Side-chain preferences of an antibody Fv directed at a DUF2726 protein

The target was a DUF2726 domain-containing protein from Xanthomonadaceae, of which the sequence used may represent a single domain.

Target: MYREFVMSSLTADLKANGYAVLTSPSDDVDWIVSKPNVQPFAVEFRSYKNLRYFLDSPYSKGRRKARVLGKALPIYCVGVDSDDERIAVDRGLIRKLGSYASQLKLKEYVAA

Starting Fv: VH: QVQLKESGPDLVQPSQTLSLTCTVSGFSLTDYAVHWVRQPPGKGLEWVGTLYDDGDADYNSALKSRLSISRDTSKNQVFLKLSSLETEDTAMYYCTRDSYGDFSGGEFGYWGQGTSVTVSS VL: DIQMTQTTSSLSASLGDRVTFSCRASQDTFGMINWYQQKPDGTVKLLIFYATSLQSGVPSRFSGSGSGTDYSLTIANLEQEDFATYFCQQTFYTPFTFGSGTKLEIK

The site comprised hydrophobic strand residues (A20, L22, I32, L73), a loop from P36 to P40, and a largely basic stretch from R63 to K71. All structures and binding outcomes described here were computed, and none was measured. Binder residues are marked HC (heavy chain) or LC (light chain) and numbered sequentially along each chain; unmarked residues belong to the target. Each variant was compared with the parent, the best design up to that point.

1. HC Y52→S altered a CDR-H2 tyrosine that lay against R67 and A72 and hydrogen-bonded to the G70 backbone. In this variant, predicted recognition of the target was far poorer, and the starting design remained the parent. No reliable binding pose emerged. Serine retains a hydroxyl, but probably could neither reach G70 nor replace the ring's packing.

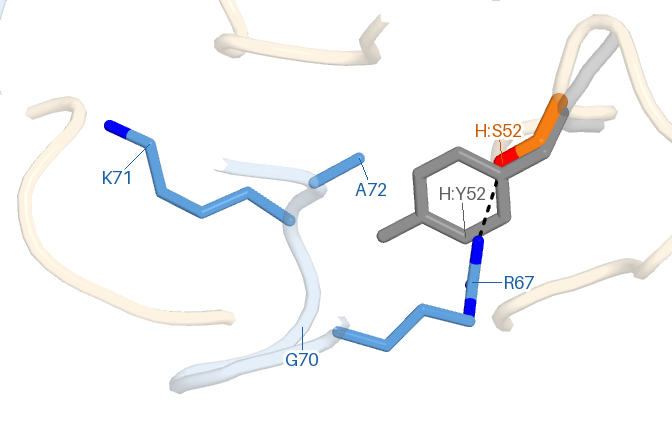
HC Y52→S near R67, G70, K71 and A72, with the old side chain gray, the new one orange and target residues blue. Each close-up shows one of several predicted models, with close polar atoms joined by dashes; some don't hold up in repeat predictions, and the text doesn't count them.

2. LC F92→W enlarged a CDR-L3 ring that rested on L22 and L69. Modelled binding after the swap was better than that of the parent, and the variant took its place. Tryptophan kept those contacts, extended to I32 and S34, and formed a backbone hydrogen bond to K71, while HC G105 lost its own bond to that residue. The larger indole probably covered this mostly hydrophobic patch more completely.

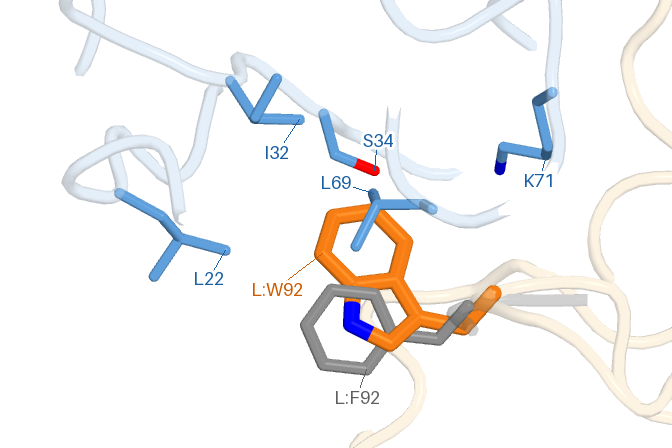
LC F92→W with L22, I32, S34, L69 and K71.

3. LC Y50→D replaced a CDR-L2 tyrosine that lay along N37, V38, Q39 and P40 and shared a backbone-to-backbone hydrogen bond with N37. When it was introduced into the parent, predicted binding was greatly weakened, and the swap was dropped. The complex could not be modelled with confidence. A short carboxylate, costly to strip of water, was presumably ill suited to covering this uncharged loop.

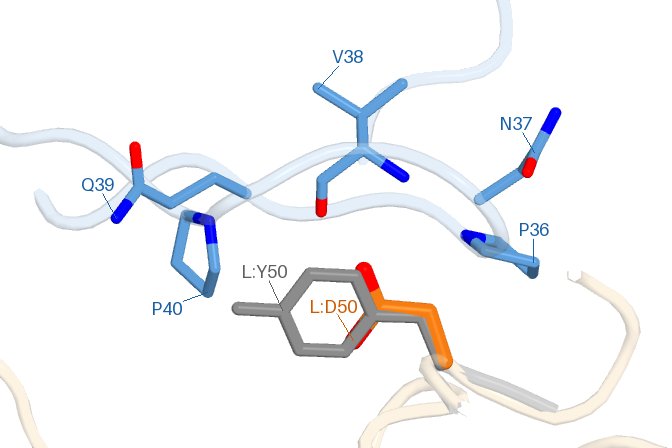
LC Y50→D, laid onto the earlier design's pose, with target residues P36 to P40.

4. LC S53→Q lengthened a CDR-L2 side chain that hydrogen-bonded to N37. In the models, the swap appeared to compromise binding, so serine stayed. Glutamine leaned on N37 and bonded to its backbone, and LC T52 also bonded to N37. Further away, K71 regained its bond from HC G105 but lost contact with LC W92 and LC F96. The longer side chain may have shifted the light chain at the expense of CDR-L3.

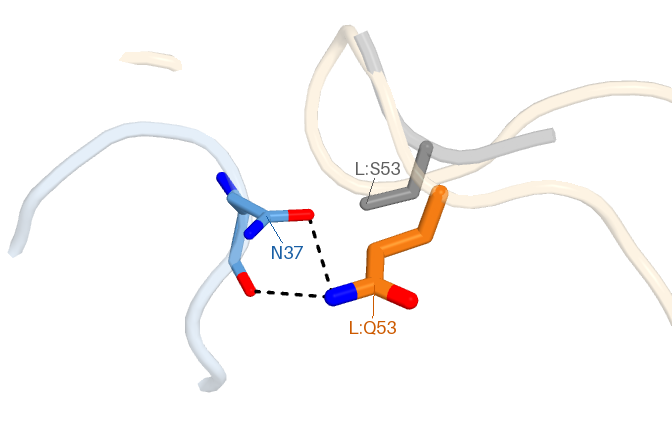
LC S53→Q beside N37.

5. LC F30→I removed a CDR-L1 ring that sat on A20 and L22, at a position whose backbone hydrogen-bonded to S34. Computed recognition of the target was much poorer, and the parent was retained. The prediction gave no dependable pose. Isoleucine is also hydrophobic, which suggests that this surface needed the reach and flat face of a ring.

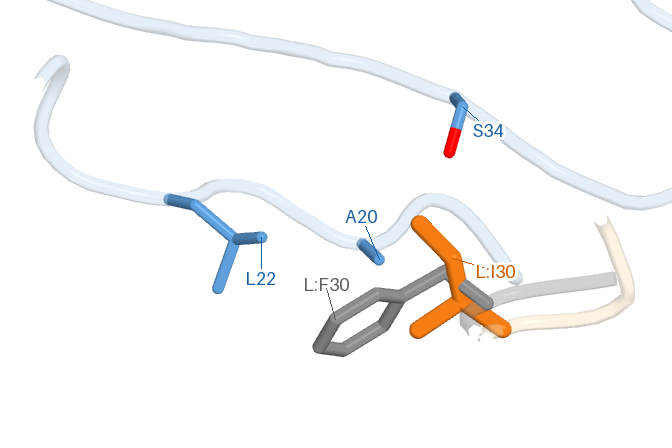
LC F30→I with A20, L22 and S34.

6. LC Y50→I placed a branched aliphatic residue where tyrosine had spanned N37 to P40. Predicted binding was worse than that of the parent, and the swap was not kept. Isoleucine touched only N37 and V38 and lacked the backbone bond to N37, and LC W92 lost its bond to K71. New bonds to N37 from LC T52 and LC S53, and packing of HC Y100 on Q39, apparently could not compensate for the missing ring.

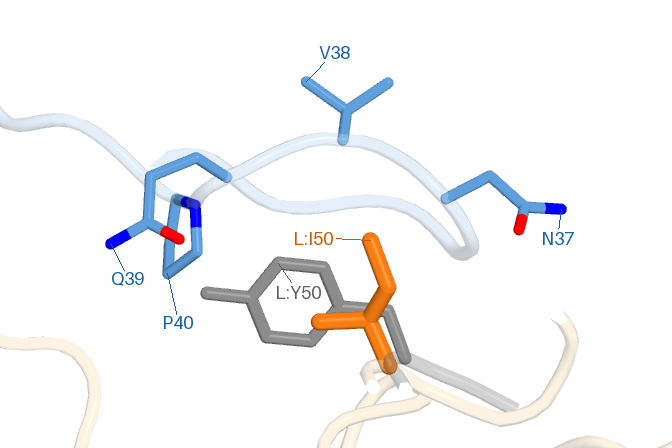
LC Y50→I with N37, V38, Q39 and P40.

7. LC G31→Y added a large side chain at a CDR-L1 position that had only grazed P36. With this swap in the parent, modelled binding was severely weakened, and glycine was retained. Tyrosine met K35 and P36, and LC F96 gained contact with G70. However, LC W92 left S34, and LC T94 lost both its backbone bond with L69 and its contact with G70. The added bulk may have disturbed the seating of CDR-L3.

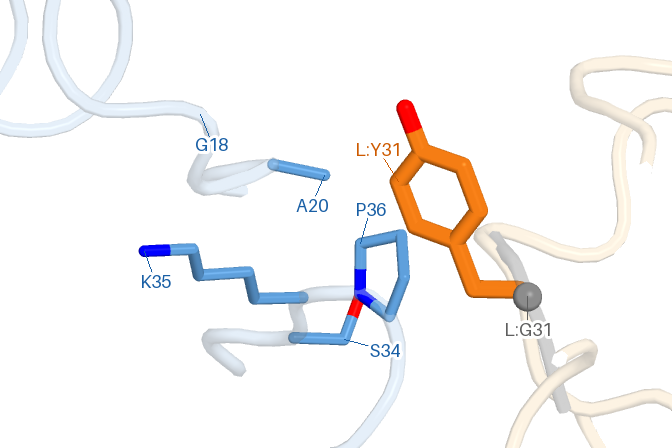
LC G31→Y with G18, A20, S34, K35 and P36.

8. LC W92→L reduced the residue that covered L22, I32, S34 and L69 and bonded through its backbone to K71. The swap appeared to compromise predicted binding heavily and was discarded. No trustworthy pose was obtained. The order of tryptophan, then phenylalanine, then leucine suggested that this patch rewarded a broad aromatic surface.

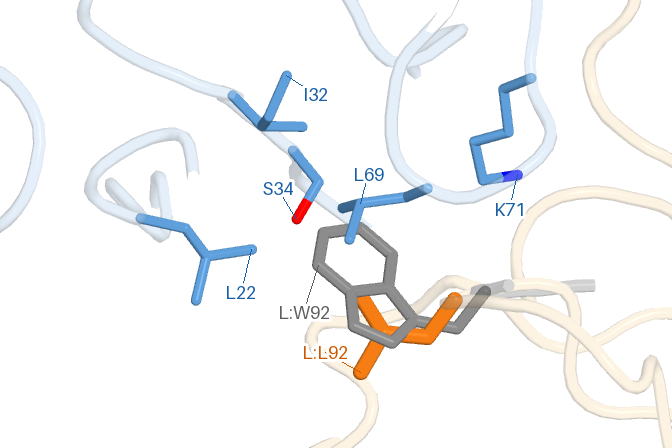
LC W92→L with L22, I32, S34, L69 and K71.

9. HC Y100→Q changed a CDR-H3 tyrosine that made only slight contact with Q39. In this variant, predicted recognition of the target was better, and it became the parent. Glutamine packed against Q39, and no other contacts changed. A slimmer, flexible polar side chain may have fitted this edge more easily, although the contact came and went in later models and is an uncertain explanation.

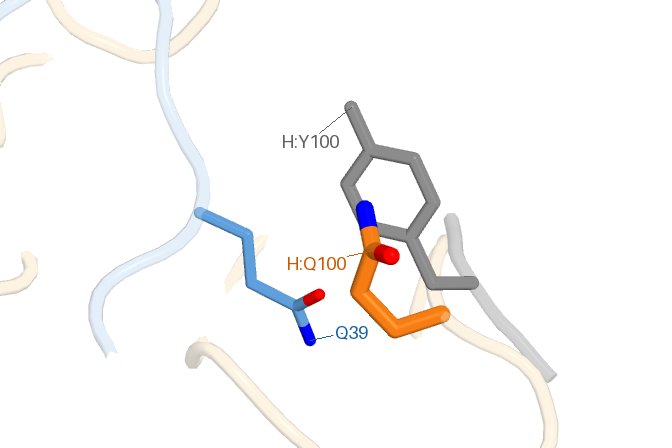
HC Y100→Q beside Q39.

10. LC F30→Y added a hydroxyl to the ring lying on A20 and L22. Computed binding after the swap was better than that of the parent, and it was carried forward. Tyrosine preserved the packing, and the backbone hydrogen bond to S34, absent from the parent's model, reappeared. The hydroxyl had no evident bonding partner, so the gain may have reflected a subtly better seating of the ring and its loop.

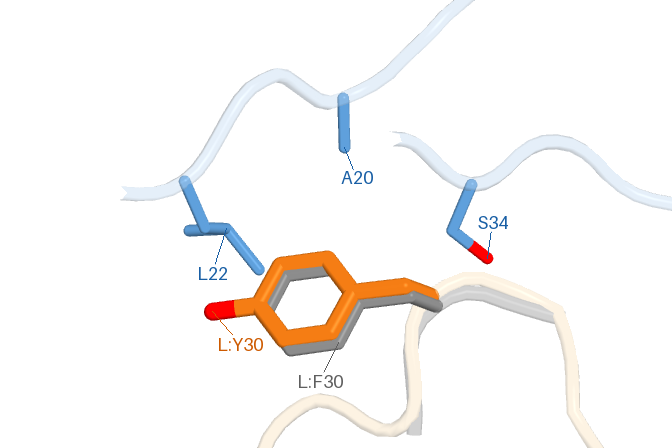
LC F30→Y with A20, L22 and S34.

11. LC G31→F put a nonpolar ring in place of the glycine at the margin of P36. When it was introduced, predicted binding was weakened, and the parent stood. Phenylalanine contacted K35 and P36, and LC S53 gained packing on N37, but LC W92 lost S34 and HC F103 lost R63. Both rings tried here drew LC W92 away from S34, suggesting that bulk at this position cost more than its new contacts repaid.

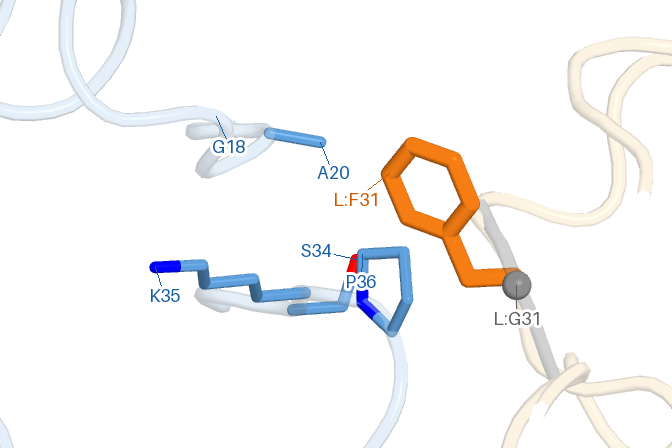
LC G31→F with G18, A20, S34, K35 and P36.

12. HC F103→Y modified the CDR-H3 ring nestled among Q39, R63, K65, A72, L73 and P74. The swap appeared neutral for modelled binding, and phenylalanine was kept. Tyrosine gained a hydrogen bond to R63 and held the same packing except with Q39. The new bond may only have offset that loss and the cost of removing water from the hydroxyl.

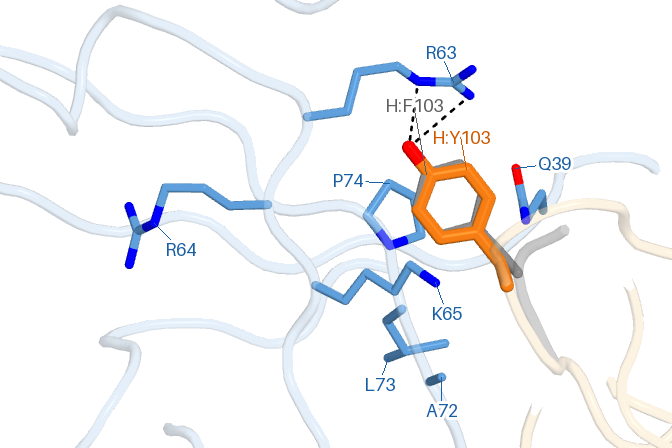
HC F103→Y with Q39, R63, R64, K65, A72, L73 and P74.

13. HC S104→G removed the side chain of a CDR-H3 residue that paired with A72 through a backbone-to-backbone hydrogen bond. Predicted recognition of the target was far poorer, and the swap was rejected. The bond survived, while HC F103 lost contact with R63 and HC Q100 packed on Q39. These small changes hardly explain so large an effect. Glycine may have made an already glycine-rich loop too flexible.

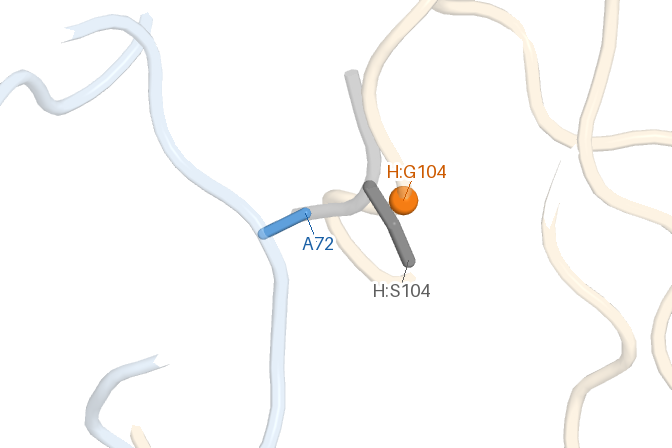
HC S104→G beside A72.

14. HC F103→G deleted the ring that contacted Q39, R63, K65 and A72 to P74. Computed binding was far worse than that of the parent, which was retained. The variant could not be placed on the target with confidence. Since tyrosine had been tolerated, the ring itself was probably what mattered, filling the space between the hydrophobic strand residues and the long basic side chains.

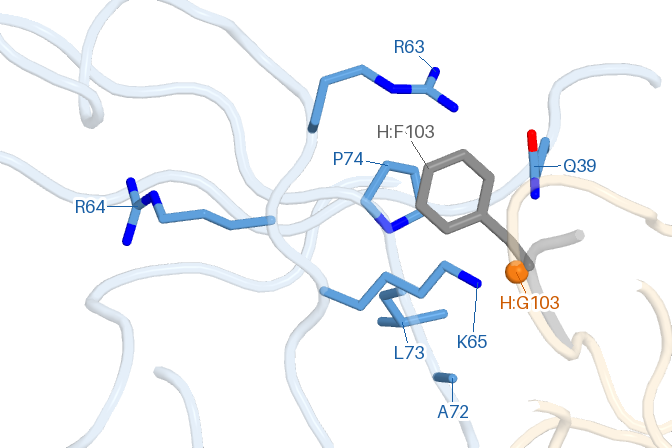
HC F103→G with Q39, R63, R64, K65, A72, L73 and P74.

15. HC D58→N neutralised a CDR-H2 residue that only brushed G70. With this swap, predicted binding was left essentially unchanged, and the parent kept its aspartate. Asparagine was equally peripheral. The charge probably mattered little because, unlike several nearby aspartates, this one formed no salt bridge with the target.

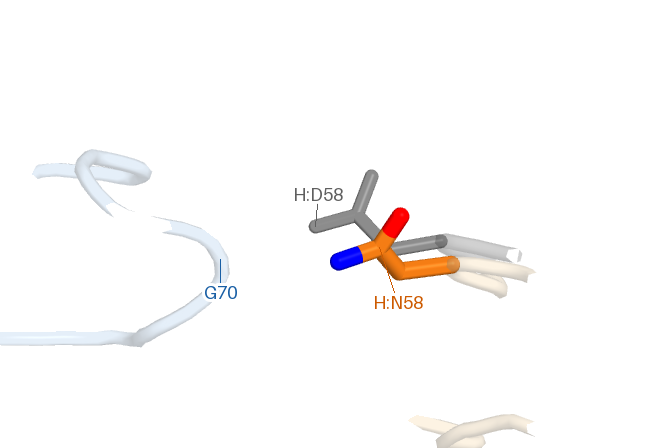
HC D58→N beside G70.

16. LC Y50→L substituted leucine for the tyrosine that lay along N37 to P40 and bonded to the N37 backbone. The swap appeared to compromise modelled binding severely and was not adopted. Leucine kept that bond and contacted N37, V38 and Q39, and HC Q100 and HC E107 gained contacts with Q39. Like isoleucine, it missed P40, so stacking of a ring against proline may have been important. The contacts did not explain why leucine's penalty was the larger.

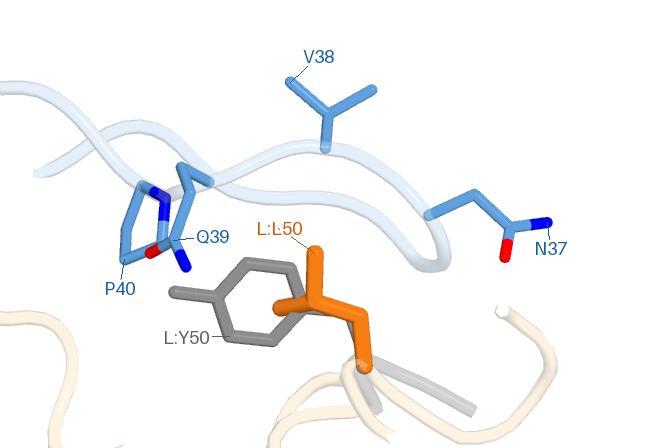
LC Y50→L with N37, V38, Q39 and P40.

17. LC Y30→L replaced the tyrosine that rested on A20 and L22 and bonded through its backbone to S34. In this variant, predicted recognition of the target was much poorer, and tyrosine was retained. Leucine only skimmed A20, L22, S34, K35 and P36, and the bond was lost. Together with the isoleucine result, this implied that an aliphatic side chain could not stand in for the ring.

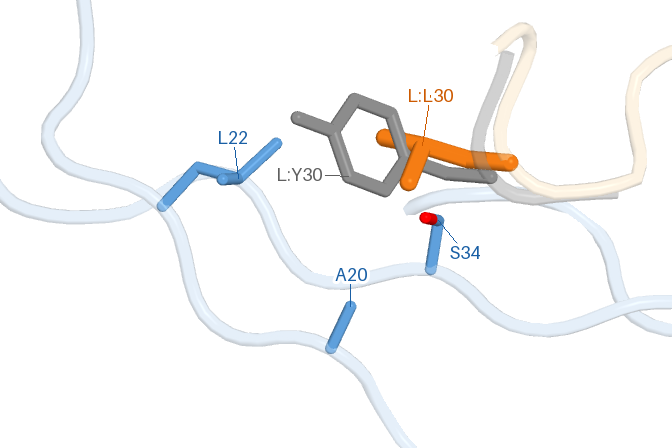
LC Y30→L with A20, L22 and S34.

The best design overall was variant 10, carrying LC F92→W + HC Y100→Q + LC F30→Y. Its predicted binding was far better than that of the starting Fv, and its interface was modelled with confidence.

Final Fv: VH: QVQLKESGPDLVQPSQTLSLTCTVSGFSLTDYAVHWVRQPPGKGLEWVGTLYDDGDADYNSALKSRLSISRDTSKNQVFLKLSSLETEDTAMYYCTRDSQGDFSGGEFGYWGQGTSVTVSS VL: DIQMTQTTSSLSASLGDRVTFSCRASQDTYGMINWYQQKPDGTVKLLIFYATSLQSGVPSRFSGSGSGTDYSLTIANLEQEDFATYFCQQTWYTPFTFGSGTKLEIK

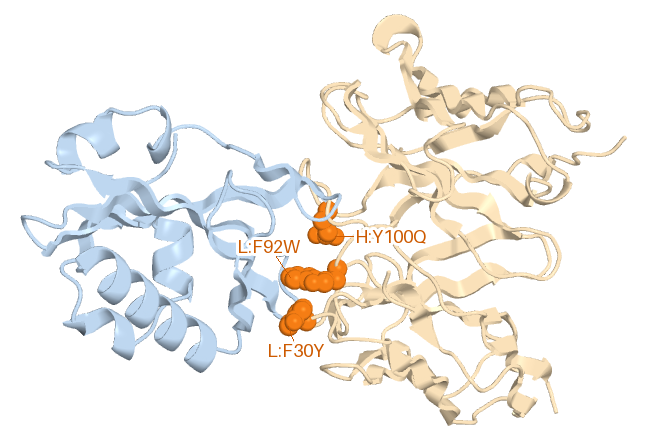
The final complex, with the target pale blue, the binder pale orange and the side chains that differ from the start as orange spheres.

The predictions favored an interface carried by aromatic residues: tryptophan at LC 92 over L22, I32 and L69; tyrosine at LC 30 on A20 and L22; tyrosine at LC 50 along N37 to P40; tyrosine at HC 52 against R67 and A72; and phenylalanine or tyrosine at HC 103 between R63, K65 and P74. In the final model, the basic stretch was met by salt bridges from HC D53 to K65, HC D54 and HC D56 to R67, and HC D102 to R63, although these aspartates were never varied. Around this core, the models preferred glutamine at HC 100, serine at HC 104 and LC 53, and glycine at LC 31, and accepted aspartate or asparagine at HC 58. They disfavored replacing the core rings with small, aliphatic or acidic residues, adding a ring at LC 31, lengthening LC 53 to glutamine, and placing glycine at HC 104.